The target is a type II toxin-antitoxin system VapC family toxin from the Terrabacteria group; the chain used may be one domain of it.

Target sequence: MRACVAGSGFAELADELVAPPLMWSESRSTLHRLAVARKLSHALALAAHERLLSAPVAARSPRRLGTEAWQIADECGWGRTYDAEYLALARLLGCRLVTVDGRLRRGADRLGLVVTPAEL

Starting binder, a 67-residue minibinder: MNKQVIVFLYSMLESIANFLADPGSDEFDEISLEDLKALRKIFRAILGEPEEFEKIFDELIERIEEQ

Here is the predicted structure of the unmutated complex.
Amino acid sequence: MRACVAGSGFAELADELVAPPLMWSESRSTLHRLAVARKLSHALALAAHERLLSAPVAARSPRRLGTEAWQIADECGWGRTYDAEYLALARLLGCRLVTVDGRLRRGADRLGLVVTPAEL
Amino acid sequence: MNKQVIVFLYSMLESIANFLADPGSDEFDEISLEDLKALRKIFRAILGEPEEFEKIFDELIERIEEQ
């Protein structure tokens, strides 16, 4: 099977990957924690972090990101704003958040911003 | 025309790690085979093809195909 790199299979989903800066911080912290807990080998976690640093994902932080995330967390009844930052970016940029995370999809379904890859 | 997609990577990493620690977990019970394969493509685009991650996806796909 051909890897989804440089616009092969993945290009059918999107021309550009974007994320709020929080994505890097959360992913770094998660990778490190998983290595400490020995759920991932330290070597794998370190390699994944290096790839994260060079991943073809553009960081976007529009001026209204924090305010929008606050509003979304209120709309969804969430106690934390972390997931709301991803949705806020989607709403401000006029794009969709693609995920297979069932908890996020159910929690944010009312916003109409979250799709699975199949729904694109 | 450019189409932008928001990346929600940390949840995918957590789910994969929970599956490694407990393959009987329900981390992927709700995912379709089509969506799992698409998730793999997103994962590859962001993190590449480390052997350990590729083995995890092979096992997950095999599990779903056996249901």

Structures and binding changes alike are computed here; nothing has been measured.

Note on L47A: predicted binding goes down. This first mutant is made from the starting design, which serves as the running best until something replaces it. Binder residue L47 sits in helix 2, at the edge of the target's A48, R51 and L52, with only light contact. The model cannot place A47 reliably against any of them. The likely reason is size: alanine has little side chain left to reach this patch. L47 stays.

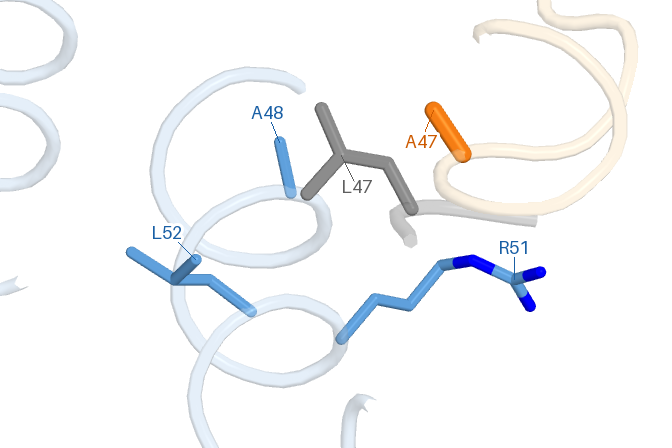
Close-up of L47A, with the old side chain in gray, the new one in orange and target residues A48, R51 and L52 in blue. Here and below, any dashes link polar atoms that lie close in one sampled model; the text counts only contacts that most of the models share.

With A45K, the binder is expected to bind about as tightly as the running best. A45, also in helix 2, rests against the target's F10. K45 gives up that contact and lies instead along L17 and P56 of the target. One modest contact is exchanged for others, which may be why little changes. The substitution is not carried forward.

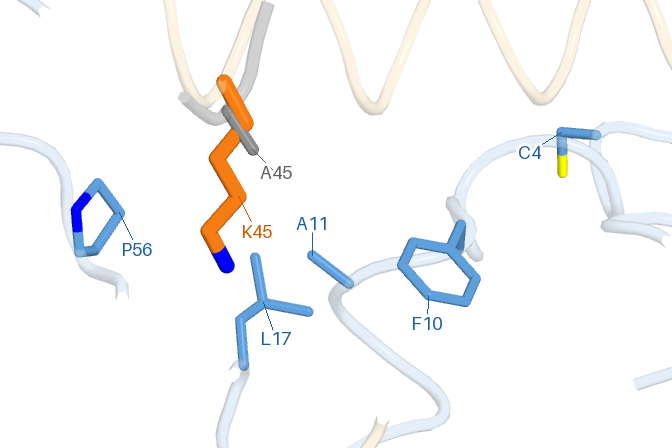
Close-up of A45K, showing target residues C4, F10, A11, L17 and P56.

With Y10K, the binder may well bind the target far more avidly. Y10 is in helix 1, where it packs against the target's E26 and hydrogen-bonds to D83. K10 still packs on E26 and now forms salt bridges with both acids. A positive charge between two negative ones probably suits this spot better than a neutral phenol. Elsewhere, V7 gains contact with M23 and A17 with L40, while D35 loses T116. Y10K is carried forward, and the mutant becomes the running best.

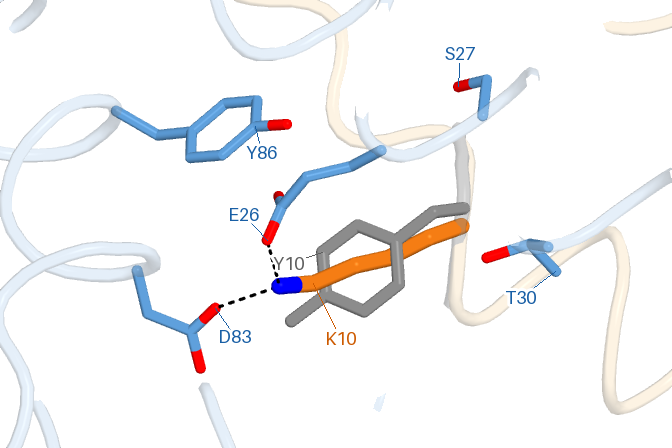
Close-up of Y10K, showing target residues E26, S27, T30, D83 and Y86.

Should V5P be adopted, the target will, by prediction, be held much more weakly. V5 lies in strand 1, pairing backbone to backbone with the target's E16 and V18 while its side chain packs on A14 and V98. P5 keeps the V18 pairing but loses the one with E16, and neighboring K3 loses its hydrogen bonds to D15 and E16. Proline has no backbone N–H to offer, a likely cause of the damage. New side-chain contacts with L17 and L120 do not make up for it in the prediction. V5 stays.

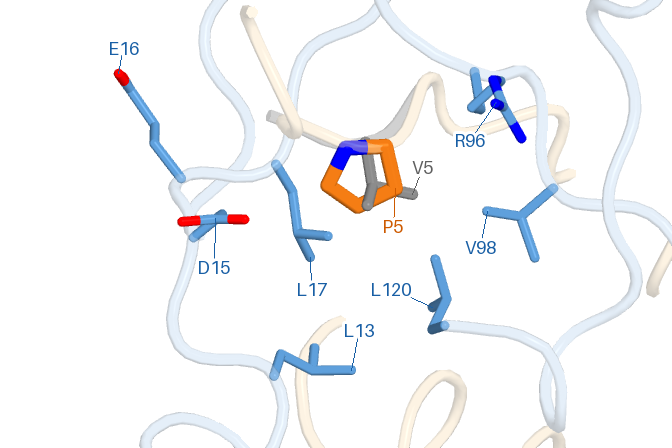
Close-up of V5P, showing target residues L13, D15, E16, L17, R96, V98 and L120.

The P50R mutation compromises predicted affinity for the target. P50, in the loop before helix 3, packs on the target's L44. R50 leaves L44 and makes only loose contact with A47 and R51. F53 also loses L40, and V7 loses M23, although I6 gains a backbone pairing with V98. Giving up a nonpolar contact with L44 is the probable cost. The proline is retained.

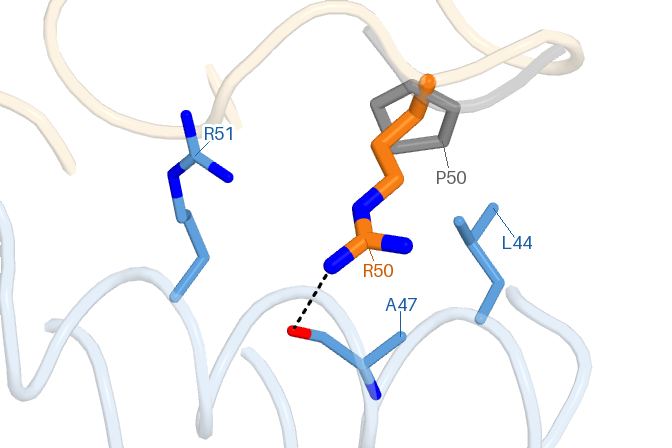
Close-up of P50R, showing target residues L44, A47 and R51.

E14R vs. the running best: weaker, by prediction. E14, in helix 1, forms a salt bridge with the target's R33 and packs on T30. R14 has no salt bridge and only grazes T30. The substitution puts a positive charge where the target already has one, so a favorable attraction is probably replaced by repulsion. E14 stays.

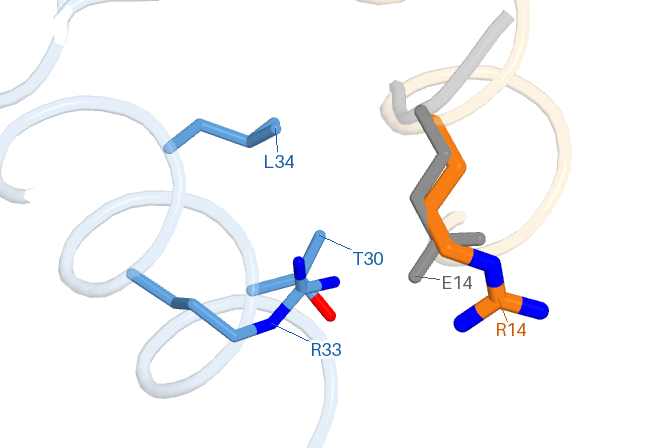
Close-up of E14R, showing target residues T30, R33 and L34.

Note on A45F: predicted binding goes down sharply. This returns to the helix 2 position where lysine was roughly neutral in the starting design. F45 keeps A45's contact with the target's F10 and adds L17 and P56, so on paper it touches more than alanine does. The contacts do not explain the loss; they show only that more contact is not always better. A45 remains in the running best.

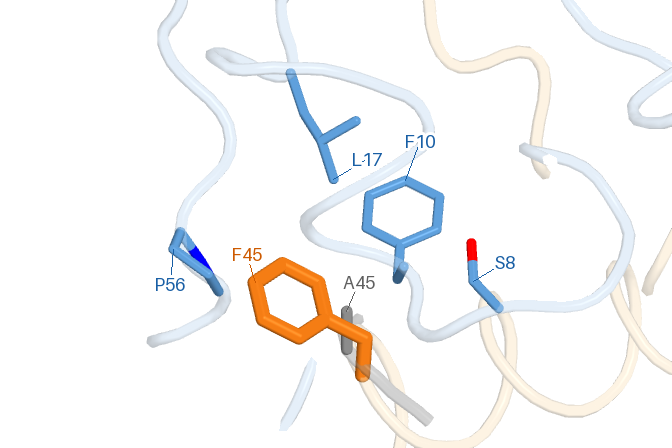
Close-up of A45F, showing target residues S8, F10, L17 and P56.

With P50A, the binder is expected to bind less tightly. Here the loop proline is replaced by a small nonpolar residue rather than a charged one. A50 stays near the target's L44 but makes only slight contact. Several neighbors shift: F53 gains A48 and K10 gains T30, while V7 loses M23, F8 loses D101 and L13 loses S27. As with arginine, the weakened packing on L44 is the plausible common cause. P50 stays.

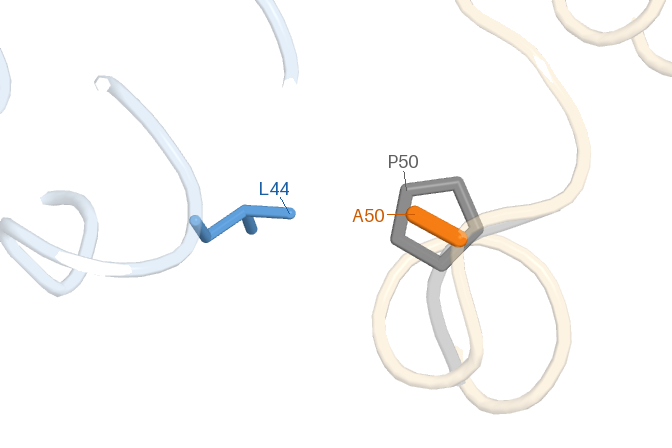
Close-up of P50A, showing target residue L44.

With I6V, the binder may well bind the target about as before. I6, in the middle of strand 1, is buried among the target's V18, Y86, L89, A90, C95 and L97, with a backbone pairing to R96. V6 keeps most of this pocket, loses C95, and adds a backbone pairing with V98. Valine is one carbon shorter but equally nonpolar, which probably accounts for the small effect. The running best keeps I6.

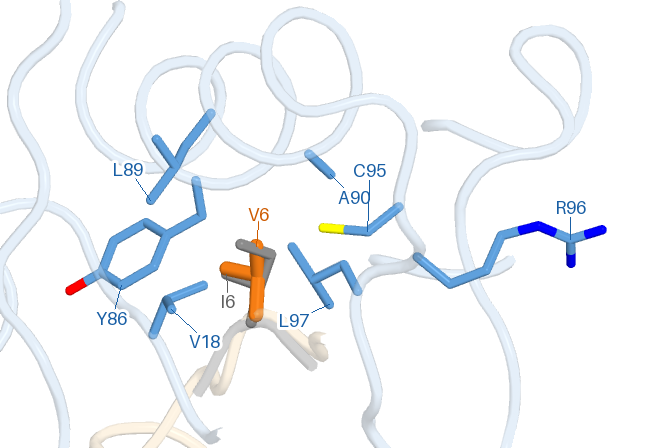
Close-up of I6V, showing target residues V18, Y86, L89, A90, C95, R96 and L97.

Should G48W be adopted, the target is expected to be held more weakly. G48 is in the loop after helix 2, in slight contact with the target's R51. W48 makes a hydrogen bond to R51 through its own backbone, but its large aromatic side chain gains no listed packing. Meanwhile L13 loses T30, D35 loses P117 and L47 loses A48. The bulk may disturb these neighbors, though the contacts do not prove it. Glycine stays.

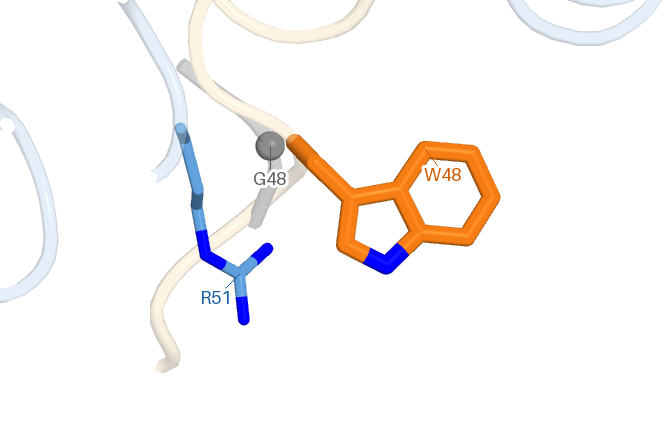
Close-up of G48W, showing target residue R51.

The N18D mutation compromises predicted affinity for the target. N18, in helix 1, hydrogen-bonds to the target's K39. An acid facing a lysine might look like an improvement, yet D18 makes only faint contact with K39 and forms no salt bridge. The lost hydrogen bond is the likeliest cost, although nearby contacts also shift: F8 loses D101 and A21 loses K39. The asparagine is kept.

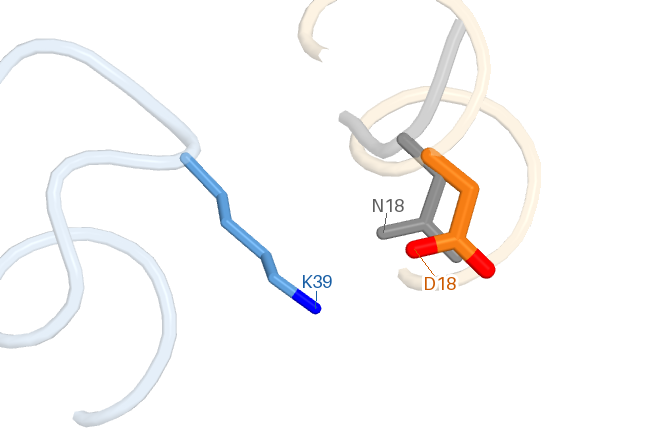
Close-up of N18D, showing target residue K39.

F8D vs. the running best: stronger, by prediction. F8 sits in the loop between strand 1 and helix 1, packed on the target's D83, Y86, L97, D101 and L104. D8 keeps Y86 and L104, gives up the other three, and gains a hydrogen bond to T99 and a backbone pairing with V98. Its polarity probably suits T99, which seems to outweigh the lost aromatic packing and the presence of acids nearby. I6 also pairs with V98 in this model. F8D joins Y10K in the new running best.

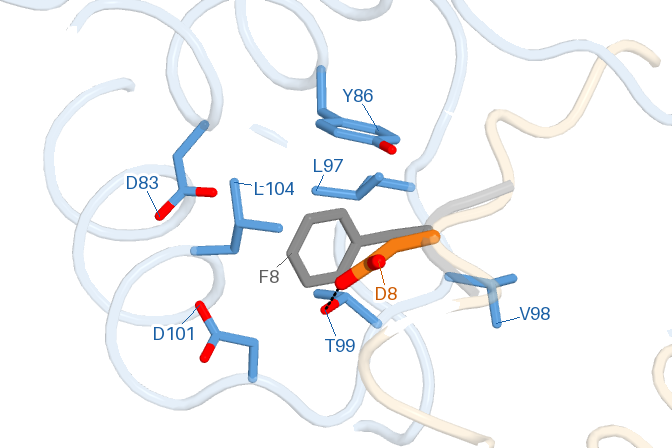
Close-up of F8D, showing target residues D83, Y86, L97, V98, T99, D101 and L104.

Note on I6V, now tried alongside D8: predicted binding goes down. V6 still fills much of the same pocket, gaining the target's Y86 and losing C95, and its backbone pairings with R96 and V98 survive. What differs is next door, where D8 loses its pairing with V98 and its hydrogen bond to T99. The same substitution was about neutral beside F8, so its cost may depend on that neighbor. I6 stays.

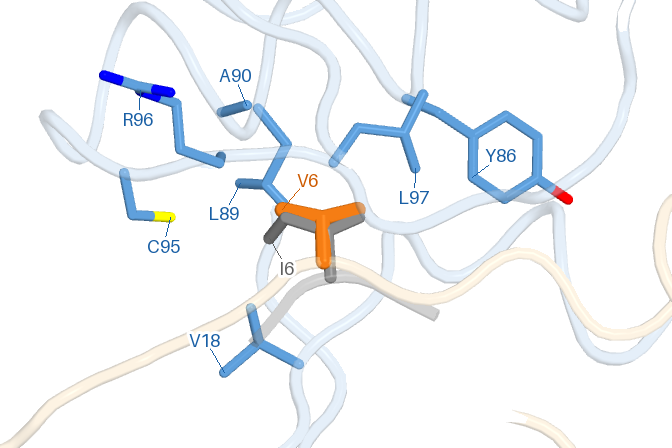
Close-up of I6V made in the presence of D8, showing target residues V18, Y86, L89, A90, C95, R96 and L97.

With L13M, the binder is expected to bind far less tightly. L13, in helix 1, packs on the target's S27 and L31. M13 keeps both and adds T30, so its own contacts do not account for the drop. D8 again loses its bonds to V98 and T99, which may contribute but cannot be isolated as the cause. L13 stays.

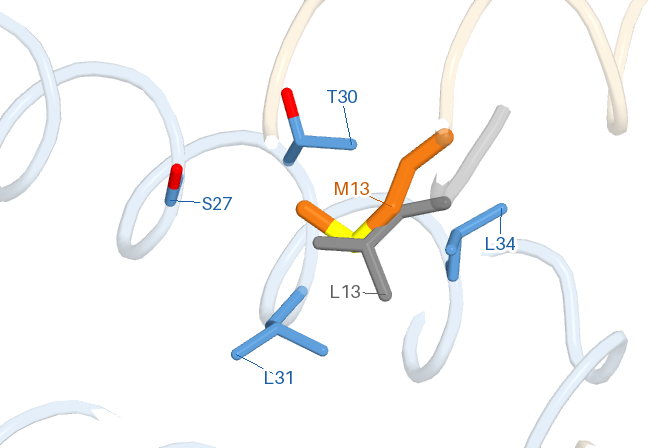
Close-up of L13M, showing target residues S27, T30, L31 and L34.

With Q4I, the binder may well bind the target far less avidly. Q4, in strand 1, hydrogen-bonds to the target's E16 and packs on E16, V18 and C95. I4 keeps V18 and C95 and gains a backbone pairing with R96, but loses E16 altogether. A nonpolar side chain cannot hydrogen-bond to that acid, probably a large part of the penalty. Q4 is kept.

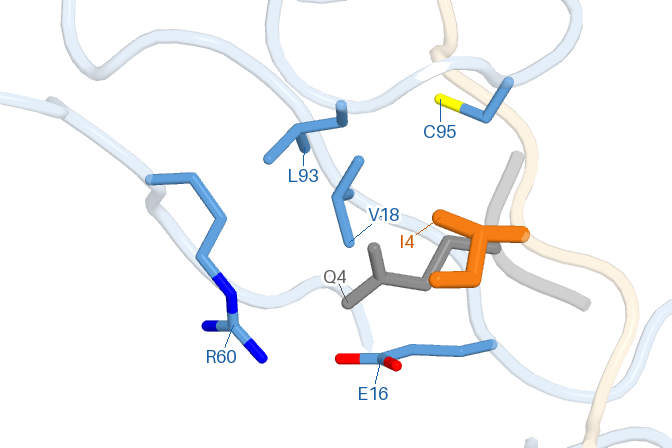
Close-up of Q4I, showing target residues E16, V18, R60, L93 and C95.

Should S11M be adopted, the target will, by prediction, be held much more weakly. S11, near the start of helix 1, hydrogen-bonds to the target's T99 and to the backbone of V100, and packs on V100 and D101. M11 retains only D101. Methionine is larger and lacks the hydroxyl, so both hydrogen bonds go; D8 loses its contacts with V98 and T99 as well. The serine stays.

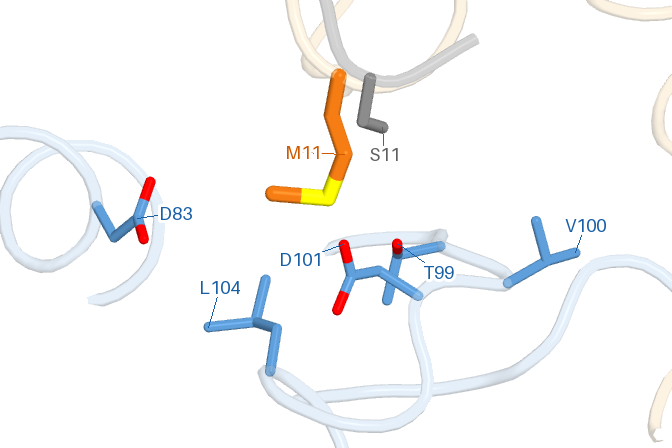
Close-up of S11M, showing target residues D83, T99, V100, D101 and L104.

The I42V mutation compromises predicted affinity for the target. I42, in helix 2, packs on the target's F10 and V98. V42 loses F10 and touches L17 and V98 only lightly. The shorter side chain probably fills this nonpolar site less well. D8 also ends up close to D101, another negative charge. I42 stays.

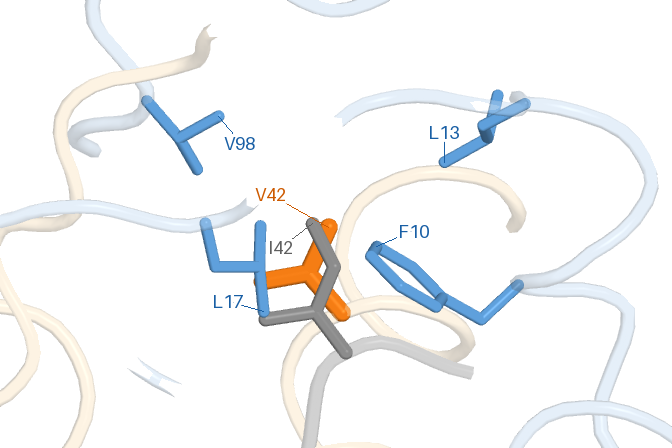
Close-up of I42V, showing target residues F10, L13, L17 and V98.

The overall best is therefore the starting design with Y10K/F8D, predicted to bind far more strongly than the start.

Final binder: MNKQVIVDLKSMLESIANFLADPGSDEFDEISLEDLKALRKIFRAILGEPEEFEKIFDELIERIEEQ

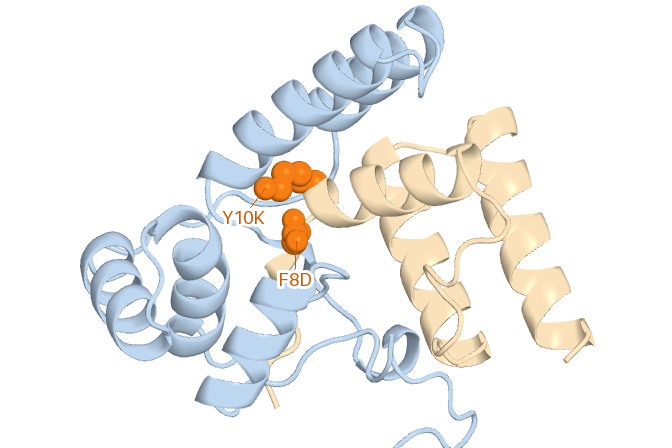
The whole final complex, with the target in pale blue, the binder in pale orange and the side chains that differ from the start as orange spheres.

The predictions favor a binder that matches this target's charges. Position 10 wants a positive side chain near E26 and D83; in the final model K10 keeps its salt bridge with E26, while the one with D83 is no longer listed. Position 14 wants an acid facing R33. Charge alone is not enough, however: at position 18, asparagine's hydrogen bond to K39 is favored over aspartate.

Strand 1 and the turn after it carry much of the interface. Position 5 should keep its backbone pairing, so proline is to be avoided. Position 4 favors a polar side chain that can hydrogen-bond to E16, position 8 favors aspartate over phenylalanine near T99, and position 11 favors a small hydroxyl residue. Position 6 needs a nonpolar side chain; isoleucine is the safer choice, since valine is neutral in one background and worse in the other.

The helices supply nonpolar packing: leucine at 13 and 47, isoleucine at 42. Position 50 favors proline against L44, with both alanine and arginine predicted to be worse. Large aromatics are best avoided at 45 and 48, where alanine and glycine are favored; lysine at 45 looks tolerable, though it was tried only in the starting design. The losses at 13 and 45 remain poorly explained, so those preferences are observations rather than rules.